# Antibody Fv variants against a Streptomyces GGDEF domain-containing protein

The target was a GGDEF domain-containing protein from Streptomyces.

Target sequence (residues cited without a prefix): MGDSHTHGLAVLFFALRDFKAINTRFGHDAGDGVLVEVARRLGEAVRDGDTVARYGGDEFVVLADGLDAAGAHTAAVWMQDRIHLPIPLGDQTVRMHAGVGIAWAQCGTAPADILRAARGFSS

Starting Fv (heavy chain H: and light chain L:, each numbered sequentially): VH: QVQLQQSAAELARPGASVKMSCKASGYTFTDDVMHWIKQRPGQGLEWIGYIIISDGSTEYNQKFRDKTTLTADKSSSTAYMQLSSLTSEDSAVYYCARWDLTLVLPAYWGQGTLVTVSA VL: QAVVTQESALTTSPGETVTLTCRSSTGRVKYGALYNWVQEKPDHLFTGLIGGTSRRFPGVPARFSGSLIGDKAALTITGAQTEDEAIYFCALLHGSTQVFGGGTKLTVL

All structures and binding effects here are computed predictions that only experiments could confirm.

## Variant 1

The edits were H:I52P, H:V104K, L:G32A and L:R55Q. H:I52 had rested against target D68 and A69, and L:G32 had grazed W78. H:V104 and L:R55 had both leaned on V77, with the arginine also forming a salt bridge to D81.

The set was predicted to be strongly deleterious, and no reliable binding pose emerged. Placing a charge beside hydrophobic V77, losing the salt bridge and constraining a loop with proline could each have contributed.

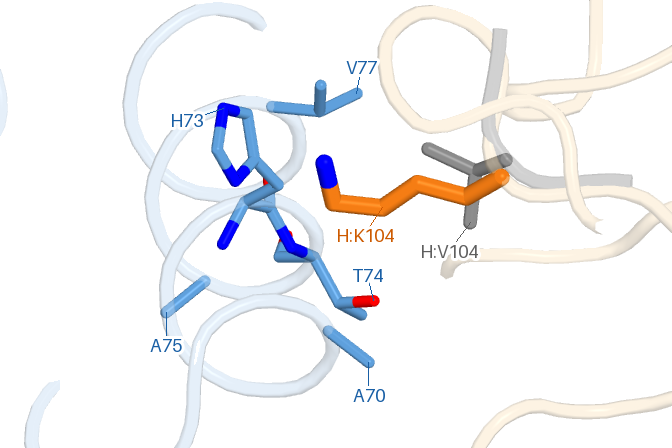
H:V104K overlaid on the earlier pose near target H73, T74 and V77, with the old side chain gray, the new one orange and target residues blue. Only one of the repeated predictions is pictured each time, with dashes for its possible hydrogen bonds; some don't hold up in repeat predictions, and the text doesn't count them.

## Variant 2

H:S54D and L:L93Q were made on the starting design. H:S54 had no stable target contact, and L:L93 had only brushed T74.

This pair was predicted to be highly deleterious, leaving the Fv without a dependable placement. The sparse original contacts did not explain the loss.

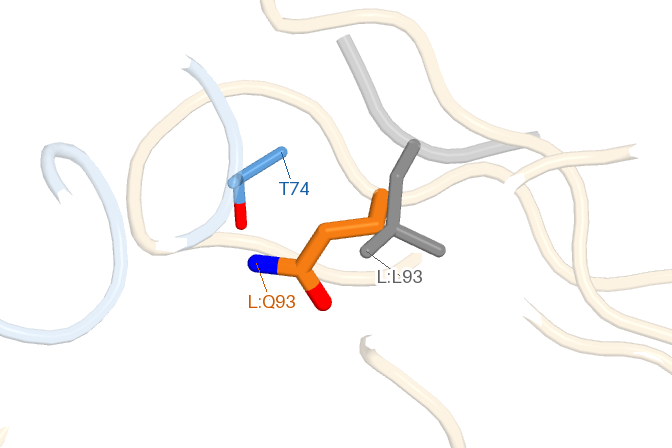
L:L93Q beside target T74.

## Variant 3

The starting design received L:G32Y, L:L34V and L:L93Q. L:G32 had grazed W78, L:L34 had lain against V77 and W78, and L:L93 had skimmed T74.

The combination was predicted to be beneficial and became the working design. L:Y32, in CDR-L1, nestled among V46, R47, A75, W78 and M79, hydrogen bonding to D50 and the R47 backbone. L:V34 now met T74, to which L:Q93 formed a hydrogen bond. Elsewhere, L:S96 gained a hydrogen bond to D68, although H:E59 came close to that like-charged residue. Tyrosine probably suited its site by covering nonpolar surface while offering a polar tip, but no edit was tested alone.

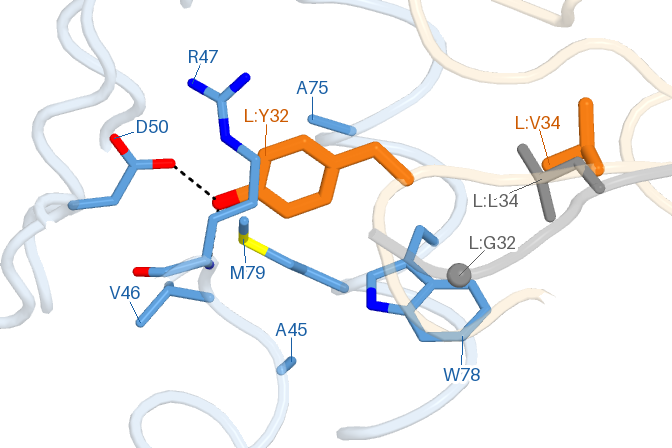
L:G32Y and L:L34V near target R47, D50, W78 and M79, with the old binder overlaid on the new pose.

## Variant 4

L:G52L replaced a CDR-L2 glycine at the edge of V77 and D81, while L:Q93F replaced the glutamine bonded to T74.

The predicted effect was strongly deleterious, with no convincing complex. Both larger side chains may have crowded the target helix, and a phenyl ring could not supply glutamine's hydrogen bond.

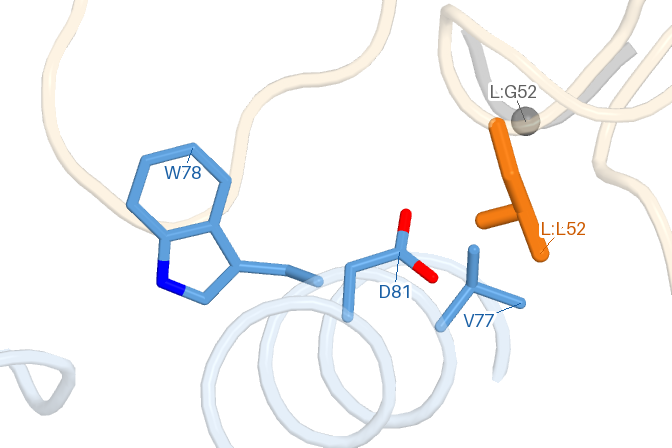
L:G52L overlaid on the earlier pose near target V77, W78 and D81.

## Variant 5

This variant combined H:I52Y, L:V29M, L:Y32D and L:A33S. H:I52 had contacted D68 and A69, L:V29 and L:A33 had lightly touched W78, and L:Y32 had occupied the site between R47 and M79.

Together they were predicted to be severely deleterious, and the Fv could not be placed reliably. Aspartate at L:32 plausibly gave up the ring's packing while bringing negative charge near D50, though the other edits may have shared the cost.

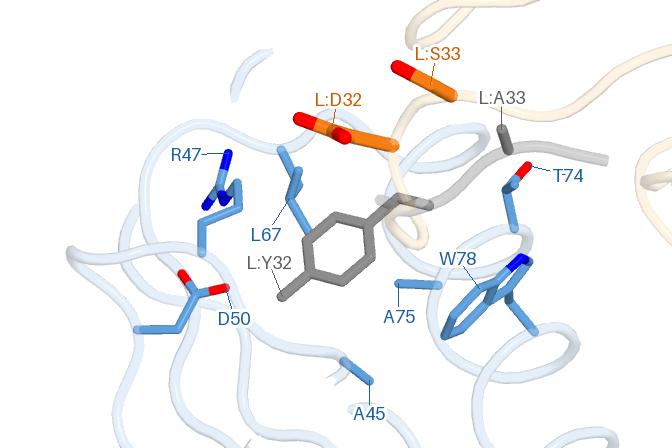
L:Y32D and L:A33S near target R47, D50, A75 and W78.

## Variant 6

Three tyrosines were exchanged through H:Y50F, L:Y31V and L:Y32G. H:Y50 had lain against D68 and A70 and hydrogen bonded to D68. L:Y31 had covered A45, V46 and R47, while L:Y32 had bridged that loop and the helix carrying W78.

A strongly deleterious effect was predicted, without a trustworthy pose. Losing the H:Y50 hydroxyl and both CDR-L1 rings probably weakened the hold of each chain.

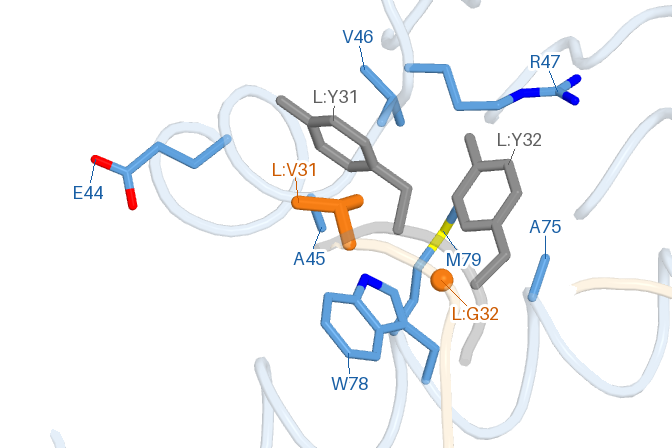
L:Y32G and L:Y31V overlaid on the earlier pose near target A45, V46, R47 and W78.

## Variant 7

L:Y32Q changed the tyrosine bonded to R47 and D50, and L:S96N changed the CDR-L3 serine bonded to D68.

The pair was predicted to be deleterious. L:Q32 still hydrogen bonded to R47 and D50 and sat against R47, A75 and M79, but lost the packing with V46 and W78. L:N96 bonded to the G71 backbone in place of D68. This suggested that polar bonds at L:32 could not fully replace the ring, although the L:96 edit confounded the comparison.

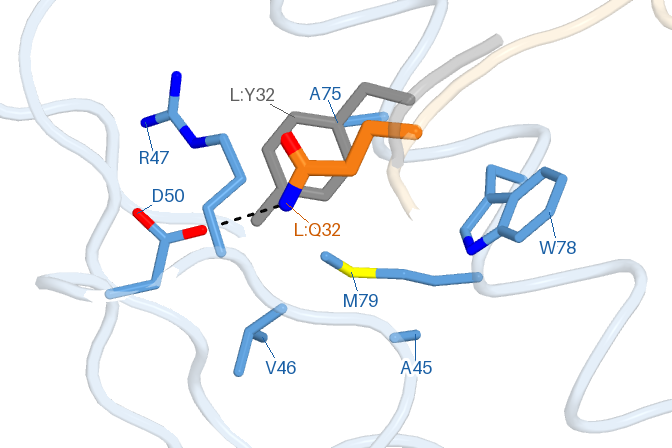
L:Y32Q among target V46, R47, D50, W78 and M79.

## Variant 8

The edits were H:T102R, L:Y32S and L:R55K. H:T102 had touched H73, and L:Y32 had filled its site beside W78. L:R55 had rested on V77, hydrogen bonded to Q80 and paired with D81.

The variant was predicted to be highly deleterious and had no well-defined pose. Serine was probably too short to span the tyrosine's site, and lysine may have kept arginine's charge without its bonding geometry.

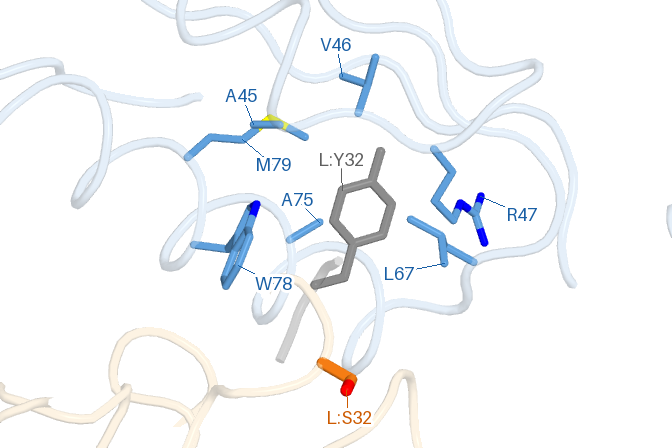
L:Y32S overlaid on the earlier pose near target V46, R47, W78 and M79.

## Variant 9

H:V104S, L:Y32N, L:A33Y and L:G95Y came together. H:V104 had contacted V77, L:Y32 had linked R47 and D50 with the helix, and L:A33 had grazed W78. L:G95 had only skimmed A70, G71 and T74.

The prediction was strongly deleterious, with no credible binding mode. The set may have removed useful nonpolar contact while forcing rings into tight spaces.

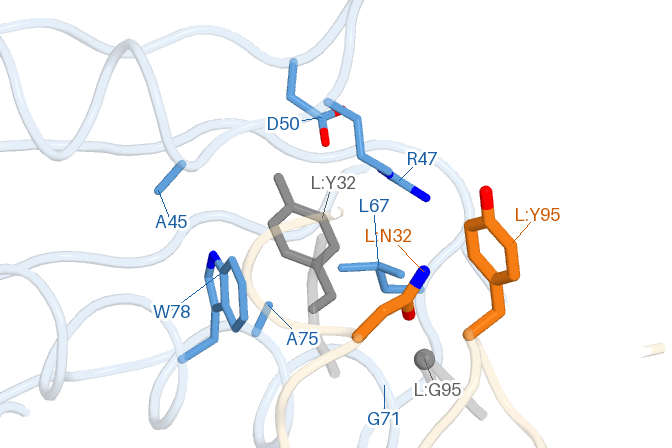
L:Y32N and L:G95Y overlaid on the earlier pose near target R47, D50, G71 and W78.

## Variant 10

L:A33I enlarged the CDR-L1 alanine that had brushed W78. L:Q98S altered a CDR-L3 residue with no lasting target contact.

Predicted to be beneficial, the pair joined the working design. L:I33 hydrogen bonded to W78 through its own backbone, while L:S98 stayed off the target. L:V34 gained contact with V77, and H:I52 lost A69. Because the new bond used the backbone, isoleucine may have acted by settling the loop's shape, though an indirect effect of L:Q98S remained possible.

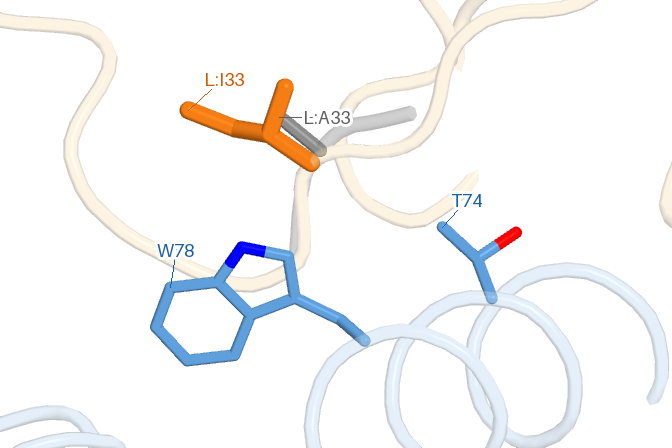
L:A33I beside target T74 and W78.

## Variant 11

This variant carried L:Y31K, L:S54T and L:S96N. L:Y31 had covered A45, V46, R47 and W78, L:S54 had no stable contact, and L:S96 had bonded to D68.

The result was predicted to be roughly neutral, so the working design stood. L:K31 kept the tyrosine's packing partners and added hydrogen bonds to the E44 and V46 backbone. L:N96 switched to the G71 backbone, and the L:G95 backbone lost a bond to T74. Gains and losses apparently offset each other.

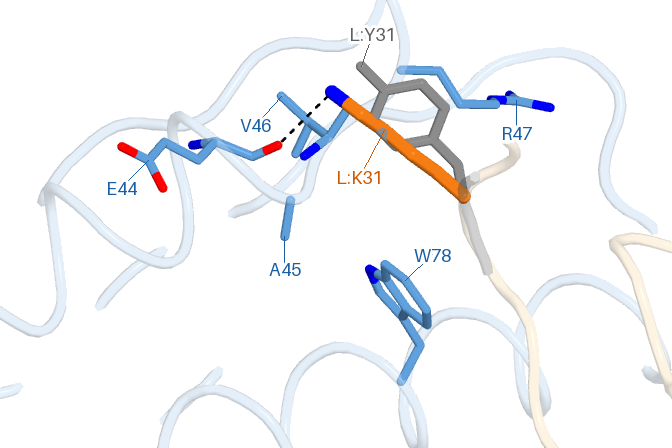
L:Y31K beside target E44, A45, V46, R47 and W78.

## Variant 12

The edits were H:S57G, H:V104L, L:Y31V and L:S96R. H:S57 had grazed target S4, H:V104 had met V77, L:Y31 had covered A45 through R47 and W78, and L:S96 had bonded to D68.

The net effect was predicted to be deleterious, even though H:L104 reached H73, T74 and V77 and L:R96 formed a salt bridge with D68. H:G57 had no stable contact, and L:V31 only brushed R47 and W78. Valine's short reach at L:31 may have outweighed the gains.

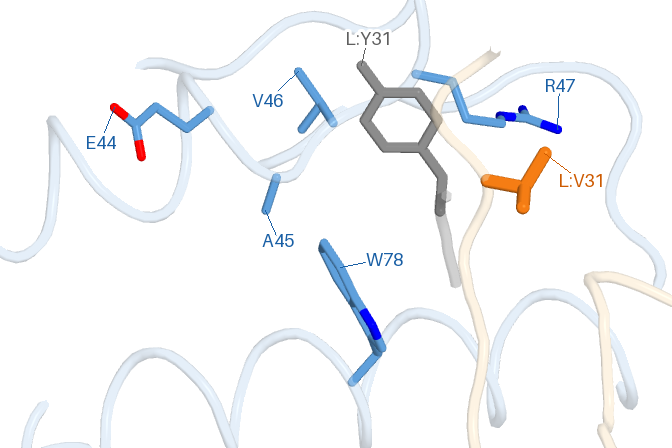
L:Y31V beside target E44, A45, V46, R47 and W78.

## Variant 13

H:W99M and H:L103I were combined with L:Y31K and L:S96N. Neither CDR-H3 residue had held a stable target contact. L:Y31 had lain along A45 through R47 and W78, and L:S96 had bonded to D68.

This set was predicted to be beneficial, and all four edits entered the working design. H:M99 reached A70, H:I103 remained off the target, and H:V104 added H73 and T74. L:K31 again kept its packing and bonded to the E44 and V46 backbone. L:N96 now lay against L67 and D68 and bonded to the G66 and D68 backbone, while L:G95 lost its bond to T74.

Both light-chain edits had appeared in the neutral variant 11. The CDR-H3 edits may therefore have made the difference, perhaps because flexible methionine allowed a closer fit than bulky tryptophan, but neither was isolated.

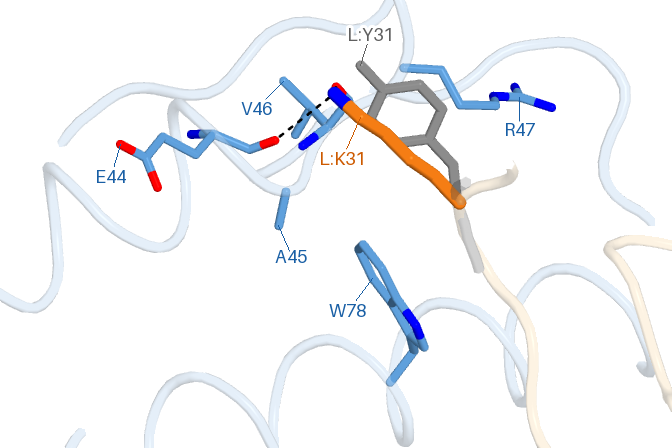
L:Y31K with target E44, A45, V46, R47 and W78.

## Variant 14

H:S54D, H:S57N, L:Y32G and L:G95F were introduced together. H:S54 had no stable contact, and H:S57 had grazed target T6. L:Y32 had filled its site, now including L67, and L:G95 had skimmed L67, A70, G71 and T74.

The outcome was predicted to be strongly deleterious, and the Fv moved on the target. H:N57 bonded to D68, while H:D54 stayed unengaged. L:F95 met R47 and A75 and bonded to T74 through its own backbone. However, L:G32 only brushed T74 and W78, L:K31 lost R47, and L:V34 lost T74. The new ring apparently could not stand in for the tyrosine, even with H:E59 no longer close to D68.

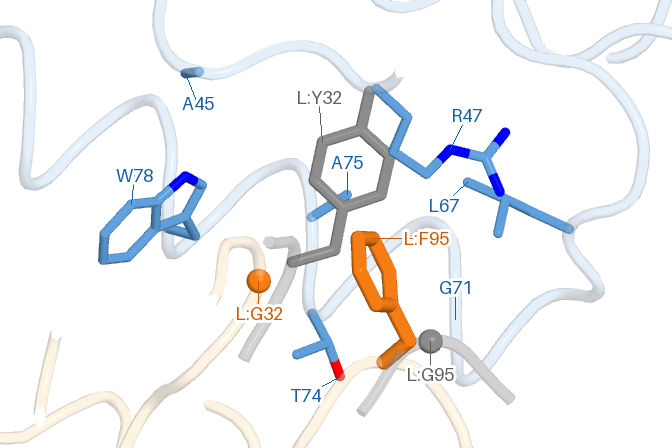
L:Y32G and L:G95F near target R47, L67, T74, A75 and W78.

## Variant 15

H:L101Q replaced the CDR-H3 leucine lying against A69 and H73, and L:Q93Y replaced the glutamine resting on T74.

These edits were predicted to be highly deleterious. In an altered pose, H:Q101 held no stable contact and L:Y93 scarcely reached T74. L:V34 gained W78, but H:M99 lost A70, H:V104 lost T74 and L:R55 lost V77. A polar residue at H:101, extra bulk at L:93, or both probably unseated the Fv from the helix.

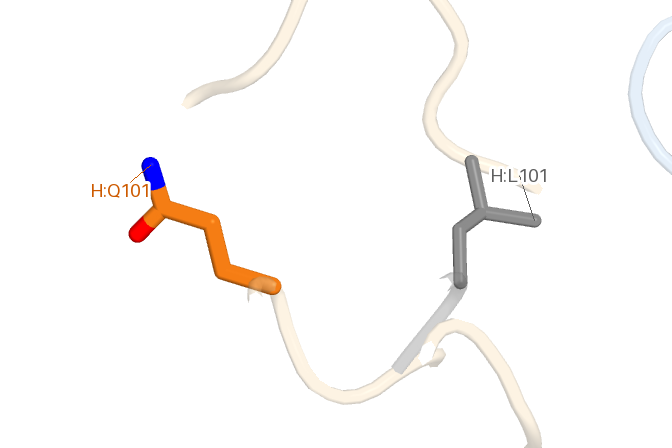
H:L101Q, with the old binder overlaid on the new pose.

## Variant 16

The edits were H:S54N, H:M99L, L:R28A and L:I33Q. H:M99 had touched A70, and the L:I33 backbone had bonded to W78. The other two residues had no persistent contact.

A severely deleterious effect was predicted, with no reliable pose. The contacts offered little explanation, since leucine remained hydrophobic and glutamine could in principle keep a backbone bond. Altered loop shapes were one possibility.

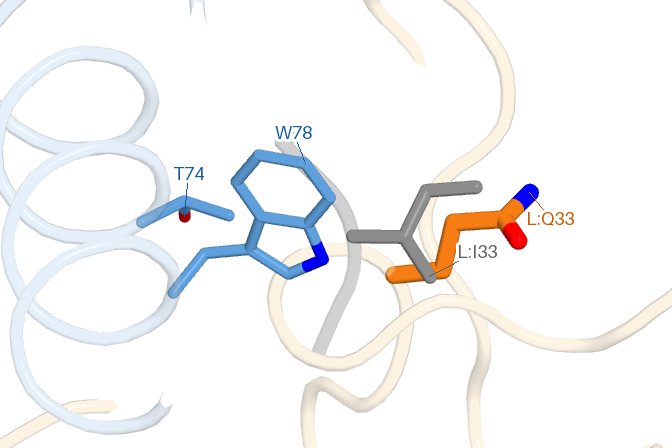
L:I33Q overlaid on the earlier pose near target T74 and W78.

## Variant 17

H:L101S shortened the leucine on A69 and H73. L:K31H replaced the lysine that had bonded to E44 and V46 and covered A45 through R47 and W78.

The pair was predicted to be strongly deleterious. H:S101 merely grazed H73, L:H31 kept the backbone bonds but lost W78, and L:N96 lost its packing against D68. With most L:31 contacts intact, loss of the leucine seemed the likelier cause, consistent with variant 15.

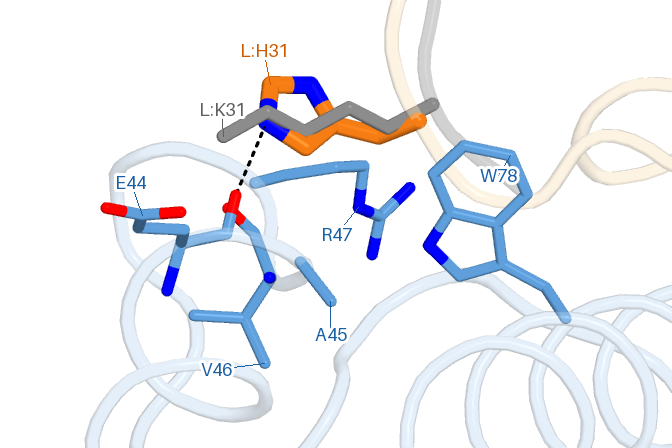
L:K31H beside target E44, A45, V46, R47 and W78.

## The final design and what the target favors

Variant 13 was the best overall and was predicted to bind far better than the starting Fv. It carried H:W99M, H:L103I, L:Y31K, L:G32Y, L:A33I, L:L34V, L:L93Q, L:S96N and L:Q98S, and its interface was modelled with confidence.

Final sequence: VH: QVQLQQSAAELARPGASVKMSCKASGYTFTDDVMHWIKQRPGQGLEWIGYIIISDGSTEYNQKFRDKTTLTADKSSSTAYMQLSSLTSEDSAVYYCARMDLTIVLPAYWGQGTLVTVSA VL: QAVVTQESALTTSPGETVTLTCRSSTGRVKKYIVYNWVQEKPDHLFTGLIGGTSRRFPGVPARFSGSLIGDKAALTITGAQTEDEAIYFCALQHGNTSVFGGGTKLTVL

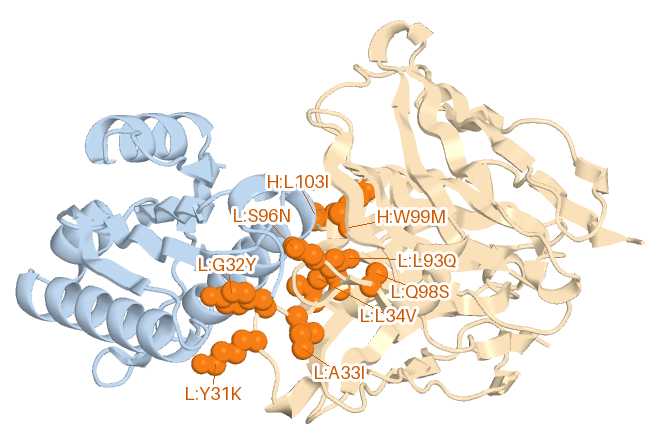
The whole final complex, with the target pale blue, the binder pale orange and side chains that differ from the start as orange spheres.

Although edits always came in groups, the predictions most consistently favored tyrosine at L:32, bridging the target's V46 to D50 loop and the helix around W78. Every variant that replaced it fared worse. Beside it, they favored a long side chain at L:31, lysine or tyrosine, and isoleucine at L:33.

Along the target helix from A69 to V77, the predictions favored nonpolar side chains such as H:M99, H:L101, H:V104 and L:V34, with glutamine at L:93 against T74. Polar partners held the ends: H:Y50 and L:N96 around D68, and L:R55 at Q80 and D81.

The predictions argued against small or nonaromatic polar residues at L:32, valine at L:31, polar residues at H:101 and H:104, and added bulk at L:52, L:93 and L:95. New hydrogen bonds or salt bridges did not rescue variants that gave up the central packing.